# A minibinder against a Streptomyces acetyltransferase

Target acetyltransferase: MTPALRTERLEFLPYRPEHEDVFVALLRDAEVCRWMGQDLVPEPEIRTLFRAILTDVYPQRRFDVWGLWLAGTYIGHAEVKPTGNVDGHELVTALAPGYWGRGLGGEAVRGLLRHAADHLGLTEAYGMVGAENTASLAMCRRLGFRHVRDVVAEDGSVTKLLVIPTTGTGGAAGGEGSG

Starting minibinder: MLKIDSKNLSDEEKEFLKKYNEVSNKKIRFSSEFAKKFLKLPPEEVDELIDLVKKILEKAKKENSYDYAKGRMGFISIANKLPDEIKEKLKKVL

Predicted complex (target, then binder):
């Protein structure tokens, strides 16, 4: 079962049936879809996806997935799941656009990394970021993600495959040692 | 990503599933060149491809409803990039 998590400002809560409408609203937002590299799809498909999280993902323990909450307000979505692009686990985050630029995305990723280490026993995790998503790439660089390779689609579009250790992110205290 | 048992699939069906898995993995965008290949297929190959999509989705629906939902979203996205005749045929199995 997906456990609840907390960071400084965020609660990571497993989805419940009453969260369907906020999940749909998030994934129907065109800027969120662009951030995630996903096409906009009809609302009924998103509802089917949400219901499958409750009826399949959680009971079968397929992977971990949460709603992100800030002071009781739903603001986003987070996952840690196996991926077919590499032998490993991928981190996925999405925030409603009104919450961008507040360090909440990086905070969410750090929470997922702690979970990956402590709950899943992982030593590293992966991210997939469109090459044109410069804001996401900059955030990933600040968090300590390292570039593994480019994944080039037939239309020439590029996705960056990134990797990060699940421990040891962030600067040393003070950050002024020789070296 | 759809996980399908390839035990009873032809070599051509296996190769198509490899390309579909690359496209349906949400970090790899569907190529417009792949969509254009549908435009040049003879009618019987279009129908065979659509039947394969139907098989993939029906198997996923029984085995993993999350993969089914994701697969539907991926195929709807592909269909919207195809000519109307092919788009409508594909949508009938979605």
């Amino acid at each position: 079962m997906t456990p609840a998590l907390r960071t400084e400002r965020l609660e990571f809560l497993p989805y419940r049936p009453e969260h369907e409408d906020v999940f749909v609203a998030l994934l129907r937002d065109a800027e969120v879809c662009r951030w995630m590299g996903q096409d906009l799809v009809p609302e009924p498909e998103i509802r089917t996806l949400f219901r499958a999280i409750l009826t399949d993902v959680y009971p079968q323990r397929r992977f971990d997935v949460w709603g992100l909450w800030l002071a009781g307000t739903y603001i986003g979505h987070a996952e840690v799941k196996p991926t077919g692009n590499v032998d490993g686990h991928e981190l996925v985050t999405a925030l409603a656009p009104g919450y961008w630029g507040r360090g909440l995305g990086g905070e969410a990723v750090r929470g997922l990394l702690r979970h990956a280490a402590d709950h899943l026993g992982l030593t590293e995790a992966y991210g997939m970021v469109g090459a044109e998503n410069t804001a996401s790439l900059a955030m990933c660089r600040r968090l300590g993600f390292r570039h593994v390779r480019d994944v080039v689609a037939e239309d020439g579009s590029v996705t960056k495959l990134l990797v990060i250790p699940t421990t040891g992110t962030g600067g040393a205290a003070g950050g002024e040692g020789s070296g | 990503m759809l996980k399908i048992d390839s035990k009873n699939l032809s070599d051509e069906e296996k190769e198509f599933l490899k390309k579909y898995n690359e496209v349906s993995n949400k970090k790899i965008r569907f190529s417009s060149e792949f969509a254009k290949k549908f435009l040049k297929l003879p009618p019987e190959e279009v129908d065979e491809l659509i039947d394969l999509v139907k098989k993939i989705l029906e198997k996923a629906k029984k085995e993993n409803s999350y993969d089914y939902a994701k697969g539907r979203m991926g195929f709807i996205s592909i269909a919207n990039k195809l000519p109307d005749e092919i788009k409508e045929k594909l949508k009938k199995v979605l």

All structures and outcomes here are a model's predictions, and none was verified by measurement.

## Helix 3 and the middle of helix 4

The predicted binding outcome for Glu63Arg, compared with the current lead (at this point the starting design), was a loss. Glu63, in binder helix 3, had made a backbone hydrogen bond to target Arg62, which the arginine only grazed. The binder shifted, and its Ser65 lost a hydrogen bond to target Asp56. Placing a positive charge near Arg62 may have unsettled this edge.

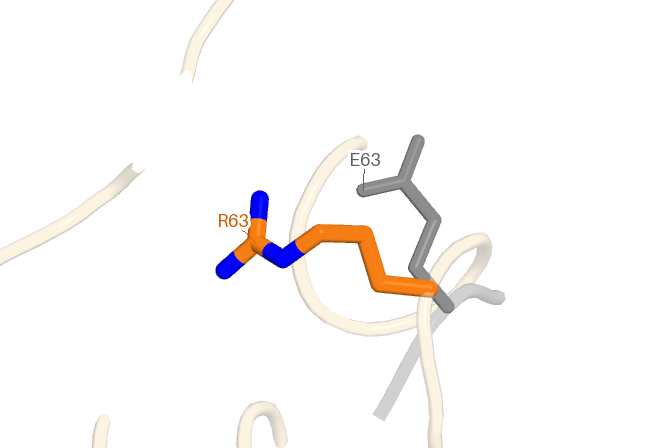
Glu63Arg, with no target residue near enough to draw; close-ups show the old side chain in gray, the new one in orange and target residues in blue. Here and below, any dashes link polar atoms that lie close in one sampled model; a bond that most other predictions lack is treated as absent in the text.

Met73Arg was predicted to be strongly unfavorable for binding. Met73, in helix 4, had rested against target Val41 and Leu49, and with arginine the model could not place the binder reliably. That greasy patch probably offered little compensation for burying a charge.

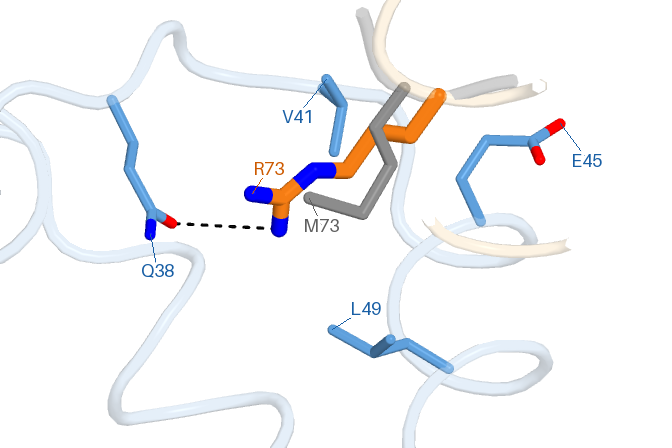
Met73Arg with target Gln38, Val41, Glu45 and Leu49.

## The N-terminal region

Predicted affinity following Lys26Asn turned out essentially unchanged. Lys26, in helix 1, had only brushed target Met36 and Gln38, so there was apparently little to lose. The asparagine found no lasting partner, although the binder moved.

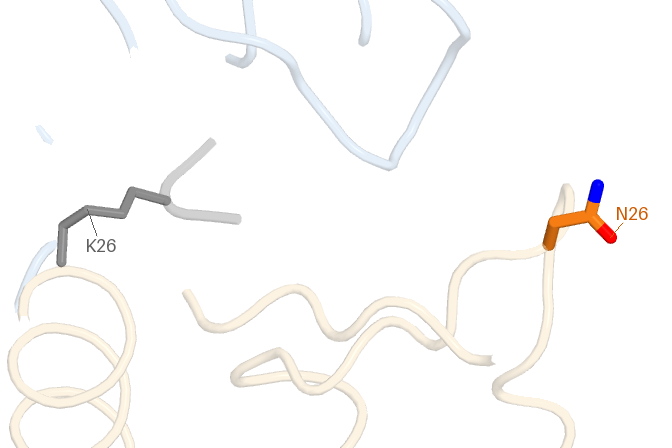
Lys26Asn, with the old binder overlaid on the new pose and no target residue near enough to draw.

For Met1Tyr with Ile28Ser, the computed result against the current lead was a wash. Tyr1 lay against target Gly84, which methionine had hardly reached. Ser28 lightly touched target Gly37 and Thr159, where the loop's isoleucine had lacked steady contact. The binder shifted and its Arg29 met target Ser157, but these peripheral additions brought no net benefit.

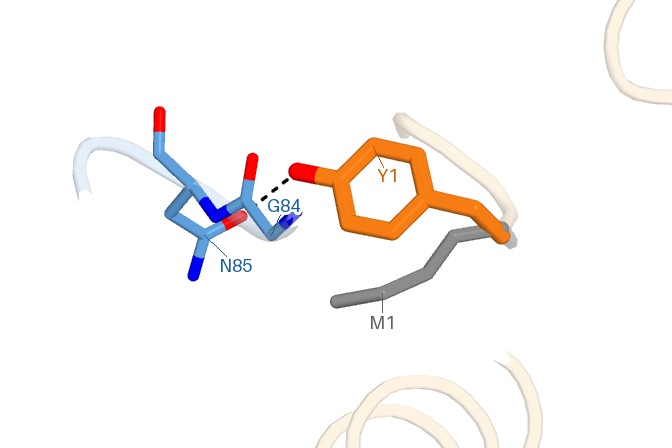
Met1Tyr with target Gly84 and Asn85.

## Helix 4 against the target helix

Ser65His together with Lys70Tyr was unfavorable for modelled binding. His65 kept the backbone hydrogen bond to target Asp56 but replaced serine's side-chain bond with simple packing. Tyr70 stayed on target Leu49 and removed a positive charge from beside target Lys81. The pose changed, and the lost hydrogen bond may have outweighed any relief from repulsion, though neither swap was tested alone.

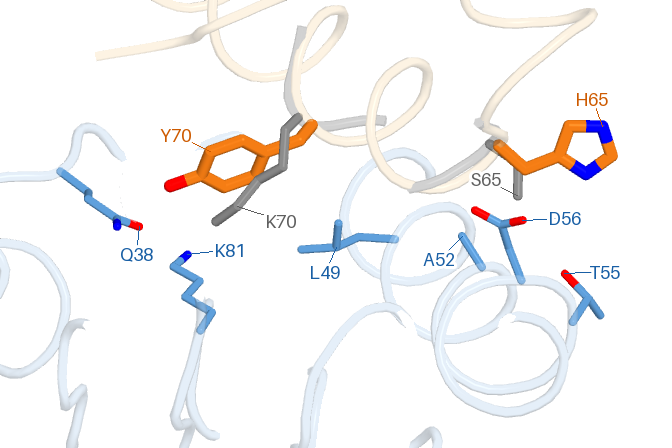
Ser65His and Lys70Tyr with target Gln38, Leu49, Ala52, Thr55, Asp56 and Lys81.

Expected affinity after Ala69Ser came out lower. Ala69 had nestled against target Thr48 and Leu49. Serine kept Leu49 and hydrogen-bonded to its backbone, but lost Thr48 as the binder shifted and binder Glu33 met target Glu154. A hydroxyl must shed water to enter such a site, and the new bond perhaps did not repay that cost.

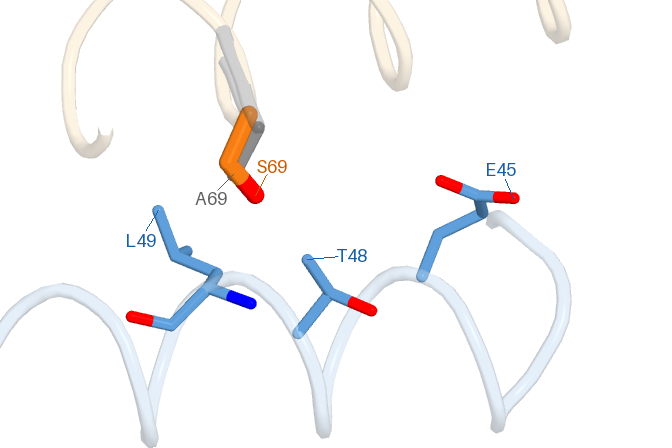
Ala69Ser with target Glu45, Thr48 and Leu49.

The predicted outcome for Lys26Leu with Tyr66Phe, relative to the current lead, was a loss. Leu26 gave up lysine's faint contacts. Phe66 kept tyrosine's packing against target Leu49, Ala52, Ile53, Val57 and Phe63, along with the backbone bond to target Asp56. The pose moved, but the contacts did not explain the decline, which could have come from either swap.

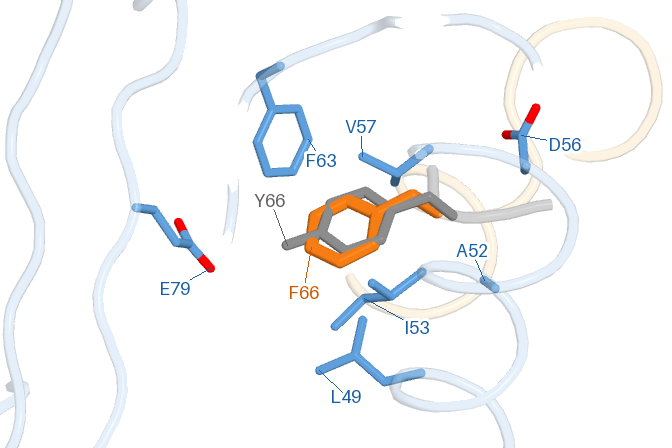
Tyr66Phe with target Leu49, Ala52, Ile53, Asp56, Val57, Phe63 and Glu79.

## Helix 2, the preceding loop and position 76

Glu33Gln was computed to be neutral for binding. Glu33, in helix 2, had skimmed target Glu154, whereas glutamine settled on target Ala153 and Asp155 in a shifted pose. Removing a negative charge beside this acidic loop might have been expected to help, but it made little difference.

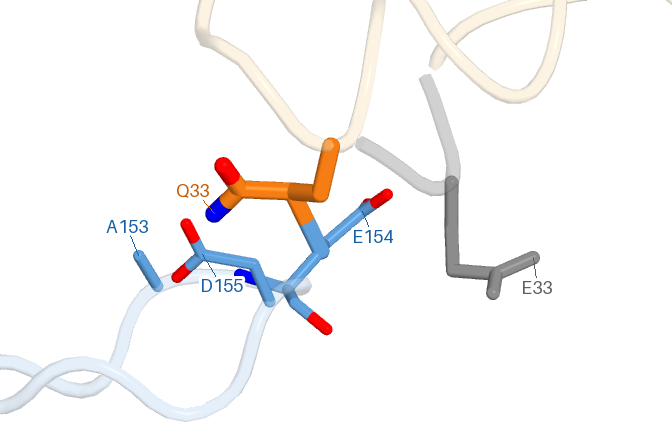
Glu33Gln with target Ala153, Glu154 and Asp155.

Modelled affinity following Ile76Lys turned out much lower. Ile76, in helix 4, had leaned on target Glu45, and the lysine variant had no dependable bound arrangement. An opposite charge was evidently not enough. The long, flexible chain may have been a poor substitute for isoleucine's compact packing.

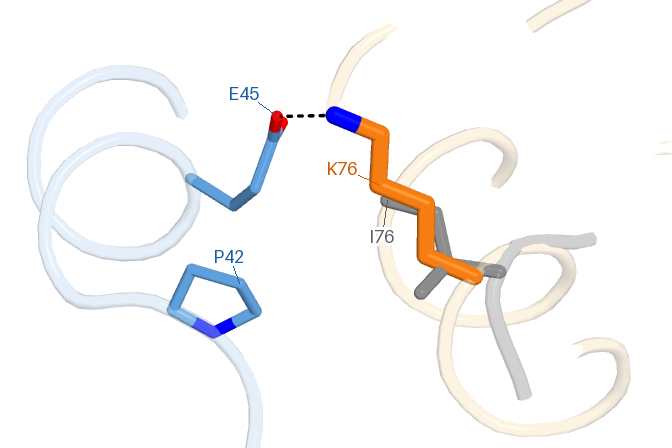
Ile76Lys with target Pro42 and Glu45.

For Lys27Tyr with Arg29Leu, the predicted outcome against the current lead was a wash. Tyr27 lost lysine's glancing contacts with target Met36, Glu90 and Thr159. Leu29 packed on target Ala153, which arginine had only approached, and binder Glu33 drew against target Glu154. Either the loop tolerated both swaps or their effects cancelled.

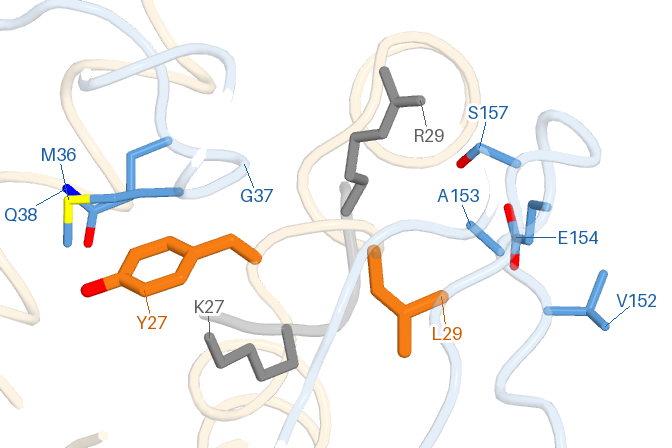
Arg29Leu and Lys27Tyr with target Met36, Gly37, Gln38, Val152, Ala153, Glu154 and Ser157.

Ile28Val was predicted to be favorable for binding, and this variant became the current lead. Where isoleucine had made no steady contact, valine lightly touched target Gly130, Ala153, Ser157, Val158 and Thr159. As the binder shifted, its Lys26 formed a backbone hydrogen bond to target Thr159, its Arg29 packed on target Ser157, and its Ser31 hydrogen-bonded to target Asp39. A slightly smaller side chain probably let the whole loop seat better. Serine, alongside Met1Tyr, had brought no such gain, so valine's branched, nonpolar shape may also have mattered.

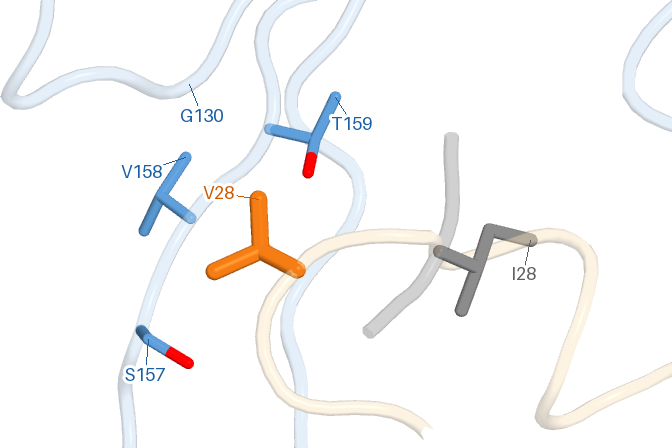
Ile28Val, with the old binder overlaid on the new pose, beside target Gly130, Ser157, Val158 and Thr159.

## The helix 4 face and surrounding positions

Computed affinity after Ala69Tyr, made on the Val28 lead, was far lower. Alanine's fit against target Thr48 and Leu49 gave way to a complex that could not be modelled with confidence. There was probably no room for a ring between the helices.

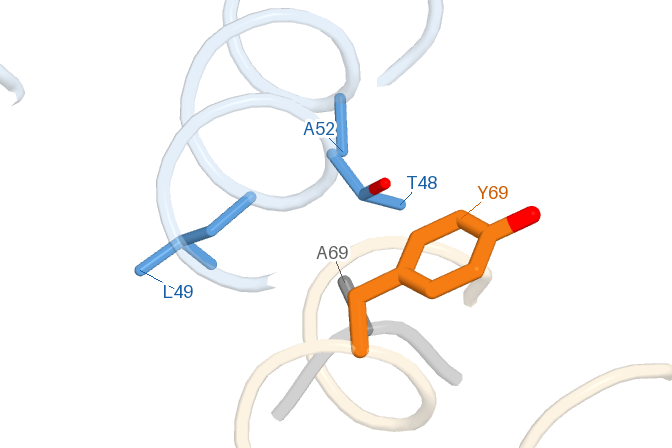
Ala69Tyr with target Thr48, Leu49 and Ala52.

The predicted outcome for Asn25Leu with Ala69Lys, compared with the current lead, was a large loss. Asn25, in helix 1, had lain against target Gly84 and made a backbone hydrogen bond to target Asn85, while Ala69 had contacted target Thr48 and Leu49. No reliable pose remained. Lysine was the likelier cause, given the serine and tyrosine results at position 69, but Leu25 could have contributed.

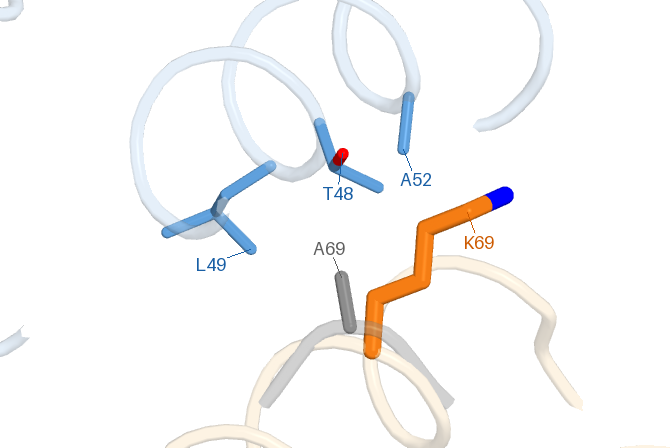
Ala69Lys with target Thr48, Leu49 and Ala52.

Lys27Ala together with Ile76Val was unfavorable for predicted binding. In the current lead, Lys27 formed a salt bridge with target Glu90 and packed on target Met128. Alanine lost both and merely grazed target Gly37. Val76 retained isoleucine's contacts with target Pro42 and Glu45, while binder Glu33 came near the like-charged target Asp155. The missing salt bridge was a plausible cause, though the smaller valine could not be excluded.

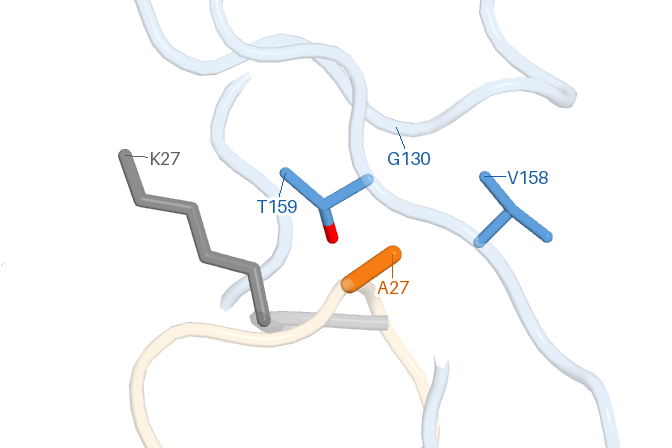
Lys27Ala, with the old binder overlaid on the new pose, beside target Gly130, Val158 and Thr159.

Modelled affinity following Ala60Leu with Ile76His turned out higher, and both swaps passed into the current lead. Position 60, in helix 3, had no steady target contact before or after. His76 preserved the packing on target Pro42 and Glu45 and added a hydrogen bond to Glu45. Binder Arg72 also packed against that glutamate, while binder Asn64 lost its packing on target Arg62. Histidine's compact ring may have combined surface contact and polar bonding in a way lysine could not, but an indirect contribution from Leu60 remained possible.

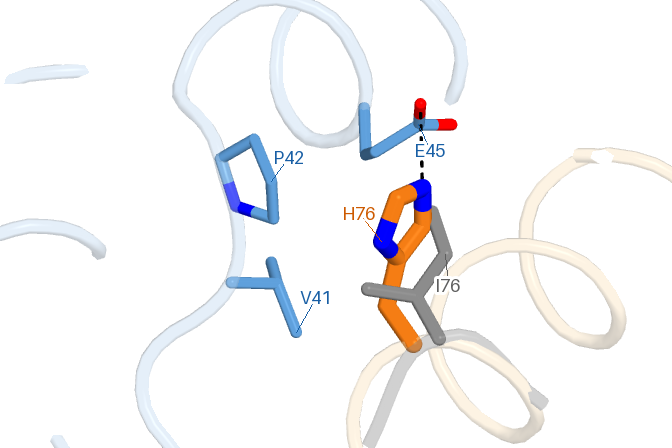
Ile76His with target Val41, Pro42 and Glu45.

For Lys27Val with Met73Val, the computed outcome against this new lead was a heavy loss. Lys27 now only grazed target Thr159, and valine instead skimmed target Met36, Gly37 and Gln38. Val73 kept target Val41 but traded target Leu49 for Glu45. Binder Asn25 lost its hold on target Gly84 and Asn85, while binder Met1 met target Thr83. Valine was probably too short to span the patch methionine had covered, although the swaps were not separated.

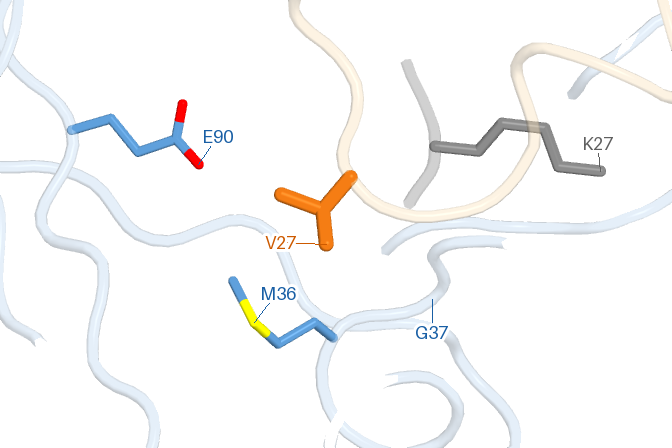
Lys27Val, with the old binder overlaid on the new pose, beside target Met36, Gly37 and Glu90.

## The interface as a whole

The best design carried Ile28Val, Ala60Leu and Ile76His. It had a confidently modelled interface and was predicted to bind far better than the starting design.

Final minibinder: MLKIDSKNLSDEEKEFLKKYNEVSNKKVRFSSEFAKKFLKLPPEEVDELIDLVKKILEKLKKENSYDYAKGRMGFHSIANKLPDEIKEKLKKVL

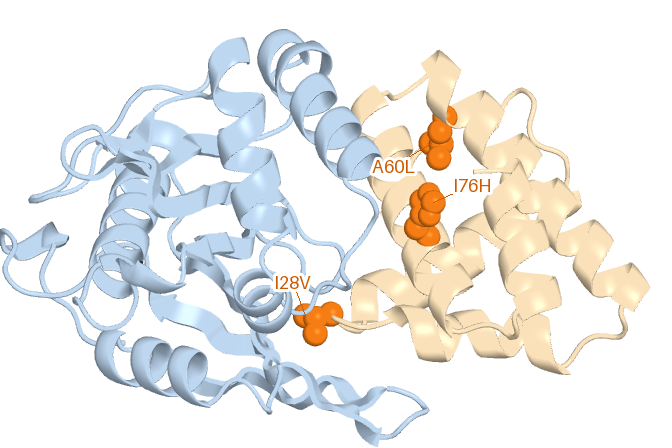
The final complex, with the target in pale blue, the binder in pale orange and side chains that differ from the start as orange spheres.

The predictions favored a closely fitted, largely nonpolar face on binder helix 4, centered on target Leu49. Tyr66 supplied an aromatic ring for the patch around target Ile53, Val57 and Phe63. Position 69 favored tiny, nonpolar alanine against target Thr48 and Leu49, and position 73 favored methionine's long, uncharged chain across target Val41 and Leu49.

Polar contacts bordered this core. Binder Arg72 and His76 engaged target Glu45, binder Ser31, Ser77 and Lys81 engaged target Asp39, and binder Asn64 and Ser65 bonded to target Arg62 and Asp56, respectively. Farther out, binder Asn25 met target Gly84 and Asn85, and a modest nonpolar side chain, Val28, suited target Thr159. Binder positions 1, 26, 29 and 33 appeared more forgiving in the starting background.

The predictions argued most clearly against bulk or polarity at binder position 69, arginine at 63 or 73, and lysine at 76. Paired swaps gave more tentative warnings against shortening Met73 or replacing Ser65 or Tyr66. Overall, they favored preserving the nonpolar core and refining the fit around its rim.